Interviewer: What is the starting design, and how does it sit on its target?

The target, a bacterial HicB-like antitoxin domain-containing protein: MLQYHVGFYMPRGEDRMVVAEVLDFPGVVSQGFDLADARAMIASALEDMAESYLEGGRPLPPPSATATDPEADLVELIPLSVATGVMRPDPARPTSTKR

The starting nanobody: EVQLVESGGGLVQPGGSLRLSCAASGRTFGLVALAWYRQAPGKGRELVAGIYVNGILTYADSVKGRFTISRDNAKNTLYLQMNSLRPEDTAVYYCVAYYWNEGATRRGPGSVIEYWGQGTLVTVSS

This is the structural model for those sequences.
């Protein structure tokens, strides 16, 4: 089980969305109308990106113990469970793959 | 560059129903989400319901089971079906659209742009 750092950016001024970014996994970003939604959305985005890496034969970026962003309002650890399933679901014979 | 025009507000008795519409115009890529907010007299604005571009929905606890947000992509129109209305639902209802700021140099604050409609008044009273 890998653990990555997620930075959350609370809305300011006219902004209404919470933005989330996985600090030690470049390109994994999401958003939500509140913190709870942003947490759920970034967890899903991380799983999708990790699956894409593994399907492409790429190693996942190693988590950084020192990942942080001074502009983030909150930084949390988020776990990633790595699945090794490679088949897309068949509607008549579903398998345990995501998306 | 994005214009939002709400309609469908009015006076309705408690227990009644109302359907709000929001016609969006203007061409932009990068839609993130659409939402309805409301502002009751003397209160701040609060989220009522939202729909993310991927179809996921969210609702304030106070309206769950009574309100339904939906979107017609062909008409570029956002809807709010409000059933079992209560006096405490009286407010100005705003349509809001969220887009990625394609000019932003990083993710974080300012990476999402908001567009607001003018609002439509809903009054729930006998």
């Amino acid at each position: 089980m890998l653990q990555y750092h997620v930075g959350f950016y609370m809305p300011r001024g006219e902004d209404r969305m919470v933005v989330a970014e996985v600090l030690d996994f470049p390109g994994v970003v999401s958003q939500g109308f509140d913190l709870a939604d942003a947490r759920a959305m970034i967890a899903s985005a991380l799983e999708d990106m990790a699956e894409s890496y593994l399907e492409g034969g790429r190693p996942l970026p190693p988590p950084s113990a020192t990942a942080t962003d001074p502009e983030a309002d909150l930084v949390e650890l988020i776990p990633l469970s790595v699945a090794t399933g490679v088949m897309r679901p068949d509607p008549a014979r579903p398998t345990s793959t995501k998306r | 560059e994005v214009q939002l025009v709400e309609s469908g507000g009015g006076l309705v008795q408690p227990g009644g129903s109302l359907r709000l519409s929001c016609a969006a115009s203007g061409r932009t890529f990068g839609l993130v989400a659409l939402a309805w907010y409301r502002q009751a007299p003397g209160k701040g604005r609060e989220l009522v319901a939202g729909i993310y571009v991927n179809g996921i929905l969210t609702y304030a606890d106070s309206v769950k089971g009574r309100f339904t947000i939906s979107r017609d992509n062909a008409k570029n129109t956002l809807y709010l079906q409000m059933n079992s209305l209560r006096p405490e639902d009286t407010a100005v209802y705003y349509c809001v659209a969220y887009y990625w700021n394609e000019g932003a140099t990083r993710r974080g604050p300012g990476s999402v742009i908001e567009y607001w409609g003018q609002g439509t008044l809903v009054t729930v009273s006998s």

Designer: It has no reliable placement on the target. All structures and binding outcomes here are computed predictions, not measurements. Numbering runs sequentially along each chain, without an antibody scheme.

Interviewer: What does R107G, in the binder's CDR3, do to binding?

Designer: Nothing notable; predicted binding holds steady. Neither version docks convincingly, so contacts offer no explanation. R107 stays.

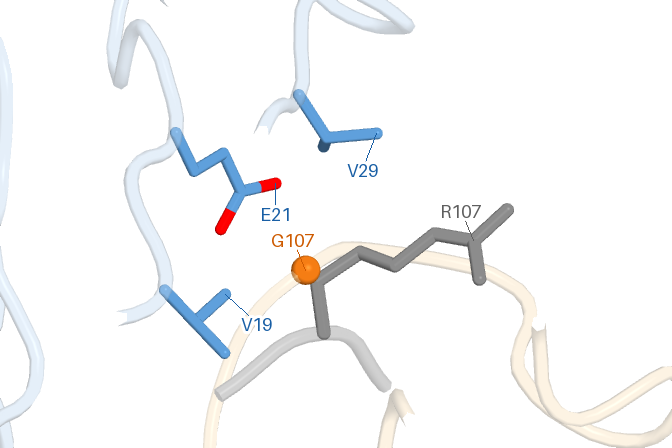
R107G near target V19, E21 and V29, with the old side chain gray, the new one orange and target residues blue. These views use one predicted model apiece and draw its polar contacts as dashes; only those that persist from model to model count as bonds in the text.

Interviewer: Claim: Y52H, in CDR2, makes a better binder. Agree or disagree?

Designer: Disagree; it's predicted to be about equal. Placement is uncertain with either ring, and tyrosine stays.

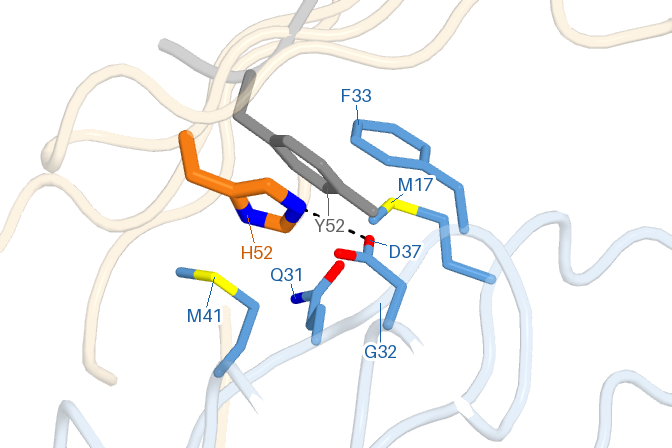
Y52H with target F33, D37 and M41.

Interviewer: What is the expected affinity change for Y52V?

Designer: A decrease. Valine gives up the aromatic ring and hydroxyl, but without a dependable pose I can't identify a lost contact.

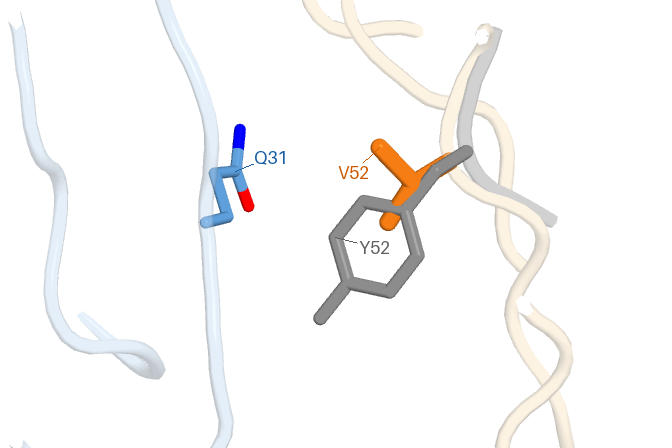
Y52V near target Q31, with the old binder laid onto the new pose.

Interviewer: What does V112I, in CDR3, do?

Designer: It strengthens predicted binding. The nanobody now takes a definite position, with its I112 against target M17, V19 and Q31. The extra carbon may fill out this largely nonpolar patch. This mutant becomes the best design so far.

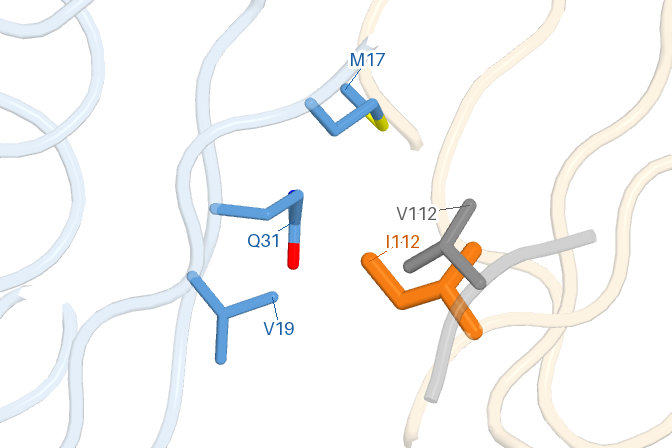
V112I with target M17, V19 and Q31.

Interviewer: Claim: adding Y52L improves on it. Agree?

Designer: Disagree; it's predicted to bind worse. Binder Y52 lies against target G32, F33, D37 and M41, hydrogen-bonding to D37 and the F33 backbone. Leucine's side chain can make neither bond, and the pose becomes uncertain.

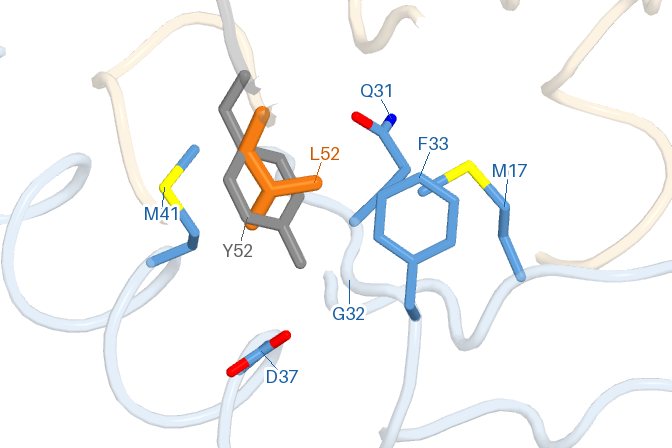
Y52L with target G32, F33, D37 and M41.

Interviewer: What affinity change is expected for Y52N?

Designer: A decrease, with no clear docking. Asparagine can hydrogen-bond, but may lack the reach and surface to replace tyrosine against target F33, D37 and M41.

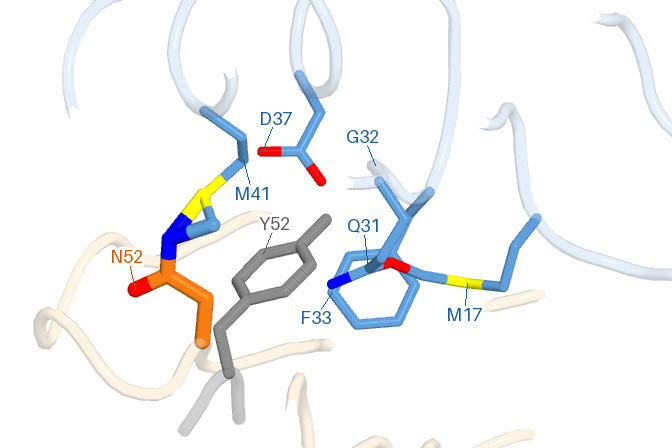
Y52N with target F33, D37 and M41.

Interviewer: What does S111A, in CDR3, do to binding?

Designer: Predicted binding holds steady. The serine only grazes target V19, and alanine makes no lasting contact. Binder P109 gains contact with target R12, without a clear benefit, so S111 stays.

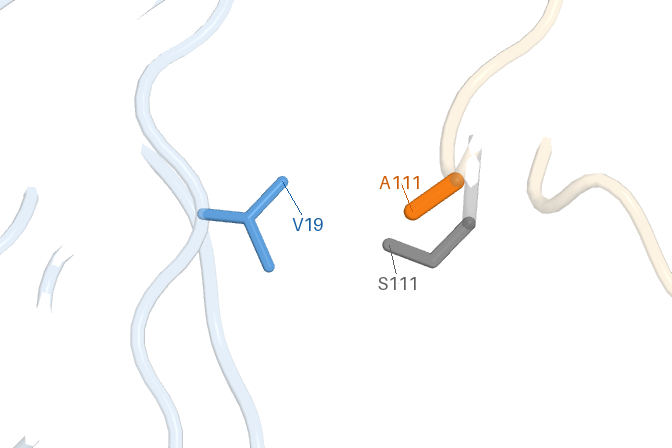
S111A beside target V19.

Interviewer: Claim: L31D, in CDR1, beats the best design so far. Agree?

Designer: Disagree; the prediction is about equal. Neither residue consistently touches the target, which probably explains why the charge is tolerated. L31 stays.

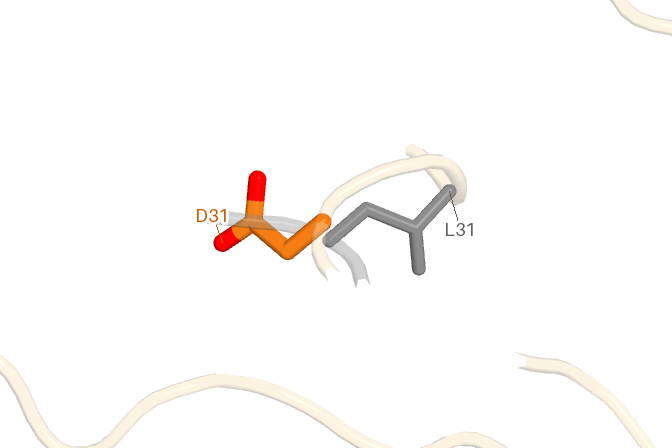
L31D, with no target residue close enough to draw.

Interviewer: What is the expected affinity change for Y52D?

Designer: A decrease. Tyrosine's packing and hydrogen bonds give way to an unsettled pose. Aspartate removes the ring and would put a negative charge near target D37, plausibly repelling it.

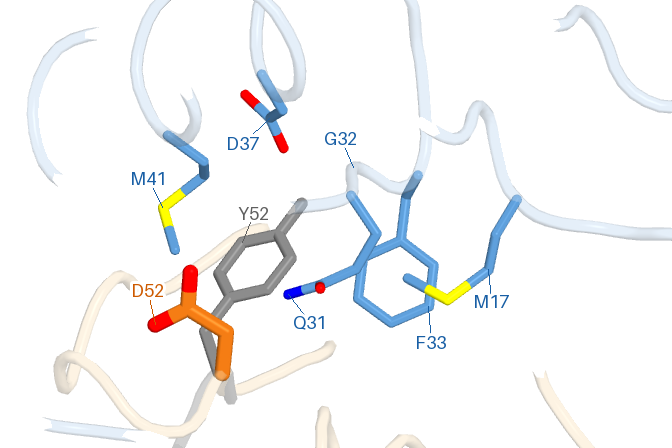
Y52D laid onto the earlier design's pose, with target F33, D37 and M41.

Interviewer: What does V32I do in CDR1?

Designer: It weakens predicted binding. The valine rests against target M17 and Q31, whereas the mutant has no reliable placement. There may be no room here for another carbon.

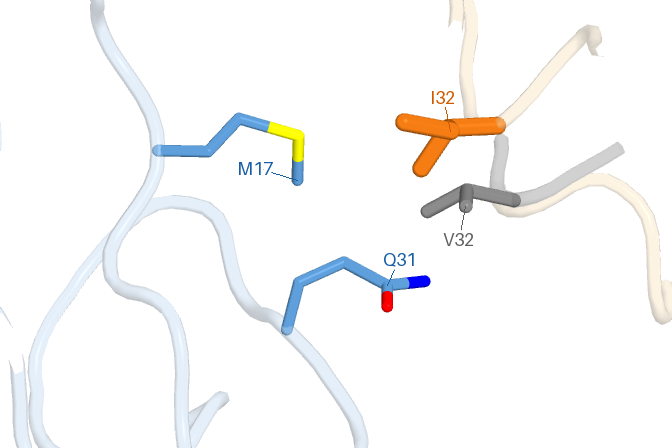
V32I with target M17 and Q31.

Interviewer: Claim: the Y52R mutant binds better. Agree or disagree?

Designer: Disagree; it's modelled as worse, and its position is unclear. Arginine could in principle pair with target D37, but its long, flexible chain seems a poor substitute for a ring against target F33 and M41.

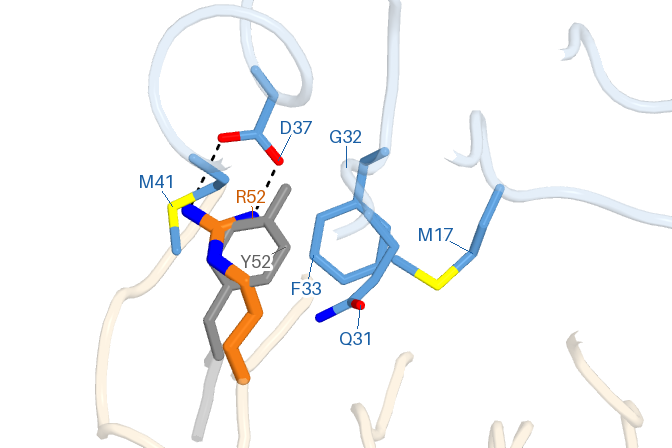
Y52R with target F33, D37 and M41.

Interviewer: What affinity change is expected next door, for V53Y?

Designer: None to speak of. Valine has no persistent target contact, and the larger tyrosine merely brushes target M41. The replacement isn't kept.

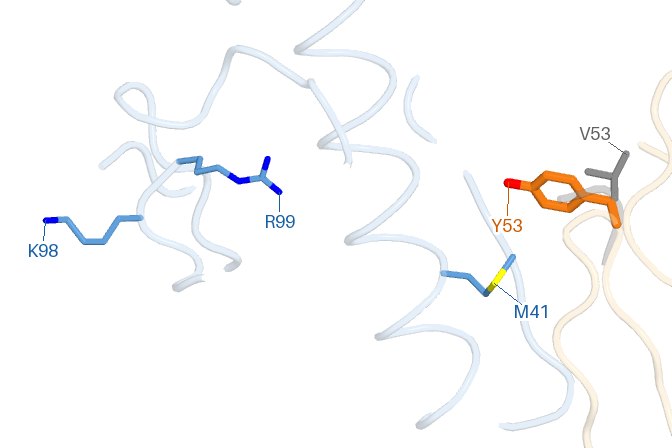
V53Y with target M41, K98 and R99.

Interviewer: What does Y98G, in CDR3, do to binding?

Designer: It strengthens predicted binding. The tyrosine contacts target R16, M17 and F33, while glycine has no stable contact of its own. However, binder A33 now meets target M17, and binder E114 hydrogen-bonds to that methionine's backbone. Removing the bulky ring may let its neighbors settle closer. V112I+Y98G is now the best design so far.

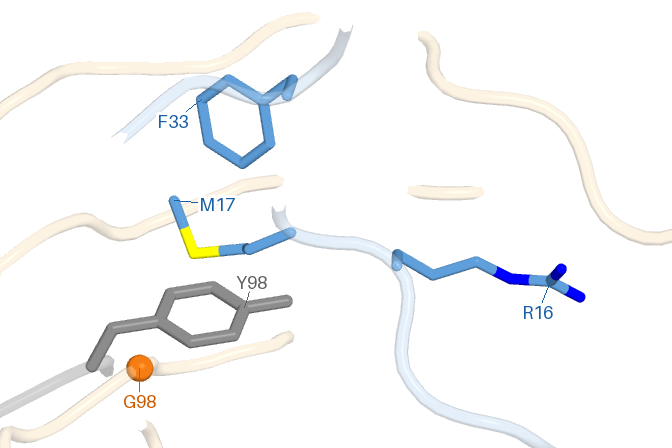
Y98G with target R16, M17 and F33.

Interviewer: Claim: adding S111N makes a better binder. Agree?

Designer: Disagree; it's predicted to bind worse. The serine's light touch on target V19 disappears. Binder P109 gains contact with target D15, but binder V32 leaves target M17, and binder R106 loses its salt bridge to target E71. The cost may come from shifted loops.

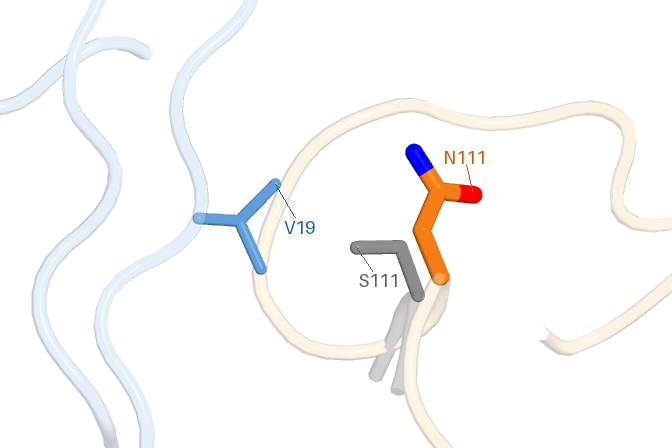
S111N beside target V19.

Interviewer: What is the expected affinity change for L34N, in CDR1?

Designer: A large decrease, and the pose becomes unreliable. The leucine hardly reaches target F33, so direct contact doesn't explain the size of the loss. It may support the nanobody's hydrophobic core, where polar asparagine would fit poorly.

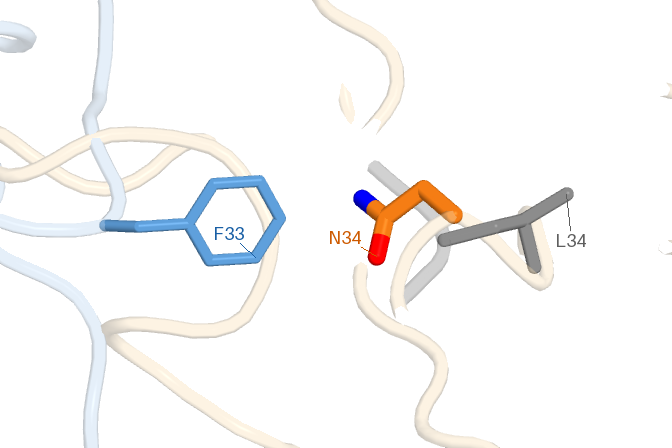
L34N laid onto the earlier design's pose, beside target F33.

Interviewer: What does the neighboring replacement A33I do?

Designer: It greatly weakens predicted binding. The alanine nestles against target M17 and F33, while the mutant finds no convincing pose. A larger, branched side chain probably crowds that spot.

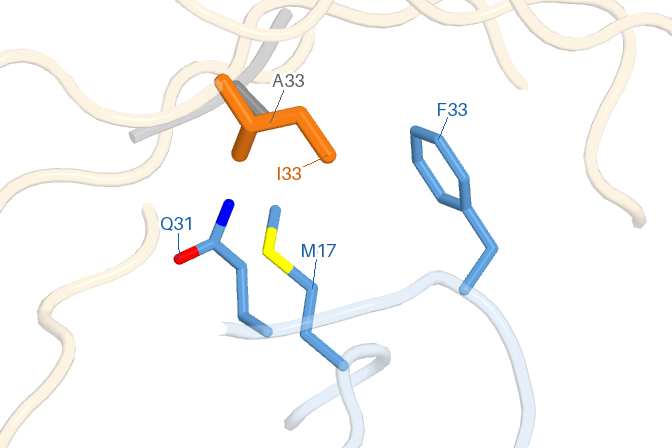
A33I with target M17, Q31 and F33.

Interviewer: Claim: Y52H, now on top of V112I+Y98G, makes a better binder. Agree or disagree?

Designer: Agree; it's predicted to bind far better, and becomes the best design so far. Histidine keeps the packing against target F33 and M41 and the hydrogen bond to D37. It gives up packing against target Q31, G32 and D37, and the bond to the F33 backbone.

Elsewhere, binder T58 gains contact with target D37, and binder W100 with target V19. Binder V32, P109 and E114 lose their packing against target M17, Y9 and R16, respectively. A smaller ring that still hydrogen-bonds may let the interface seat better. Since the same replacement makes little difference in the starting design, its benefit appears to depend on one or both retained replacements.

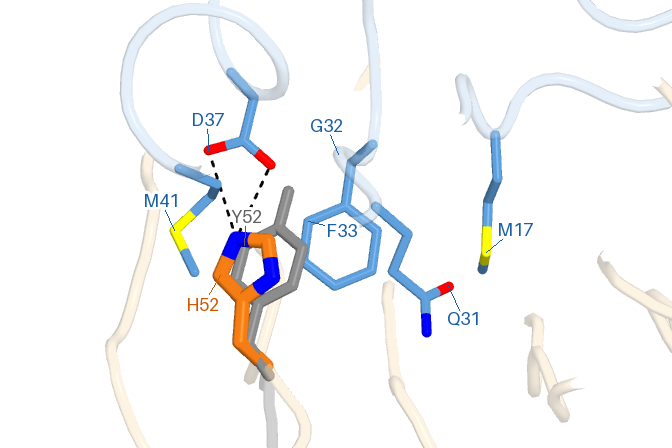
Y52H with target Q31, G32, F33, D37 and M41.

Interviewer: What affinity change is expected for N54W, in CDR2?

Designer: A decrease. Asparagine skims target M41. Tryptophan instead lies against target R99, but binder W100 loses contact with target V19. Reaching the target's tail may disturb more useful packing, and N54 stays.

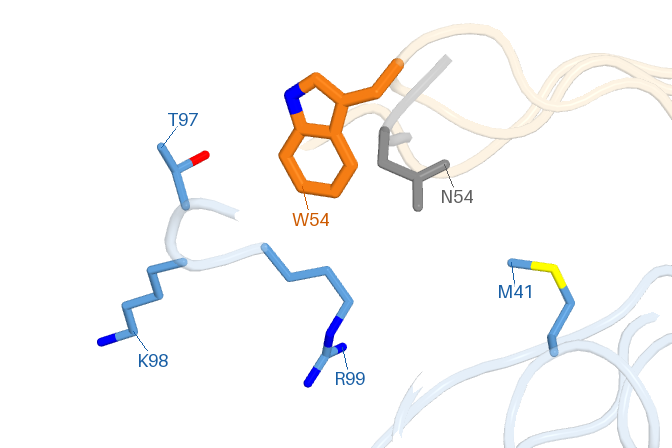
N54W with target M41, T97, K98 and R99.

Interviewer: Which design ranks highest overall?

Designer: Y52H+Y98G+V112I. It's predicted to bind far better than the start, with moderate confidence in the modelled interface.

Its sequence: EVQLVESGGGLVQPGGSLRLSCAASGRTFGLVALAWYRQAPGKGRELVAGIHVNGILTYADSVKGRFTISRDNAKNTLYLQMNSLRPEDTAVYYCVAGYWNEGATRRGPGSIIEYWGQGTLVTVSS

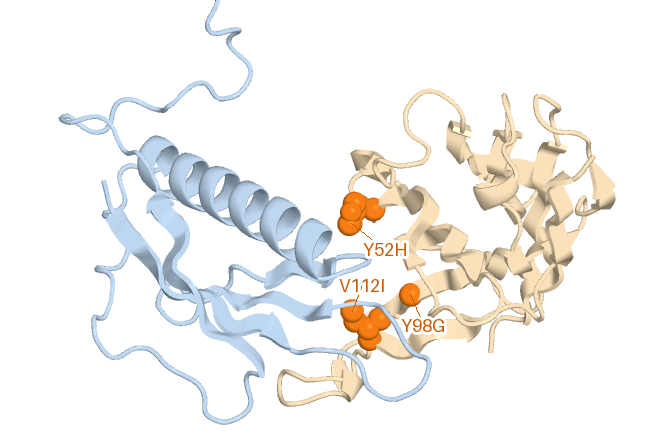
The whole final complex, with the target pale blue, the binder pale orange and side chains that differ from the start as orange spheres.

Interviewer: So what does this target want from a binder?

Designer: The predictions favor covering two largely nonpolar patches. Around target F33 and M41 sit binder A33, A35, H52 and I56, along with framework Y37 and L47. Across target M17, V19 and the V29 to Q31 strand lie binder V96, W100 and I112.

Polar contacts accompany that packing. Binder H52 and T58 hydrogen-bond to target D37, and binder E114 to the backbone of target R16 and M17, though it sits near the like charge of target D15. Binder R45 and R107 form salt bridges with target E14 and E21, respectively. Most of these positions aren't tested individually.

For the binder's side chains, the predictions favor a hydrogen-bonding ring at 52, isoleucine over valine at 112 and glycine over tyrosine at 98. With the latter two in place, histidine is the preferred ring. They also favor keeping small A33 and hydrophobic L34. They disfavor the nonaromatic replacements tried at 52, added bulk at 32, 33 and 54, and asparagine at 34 or 111.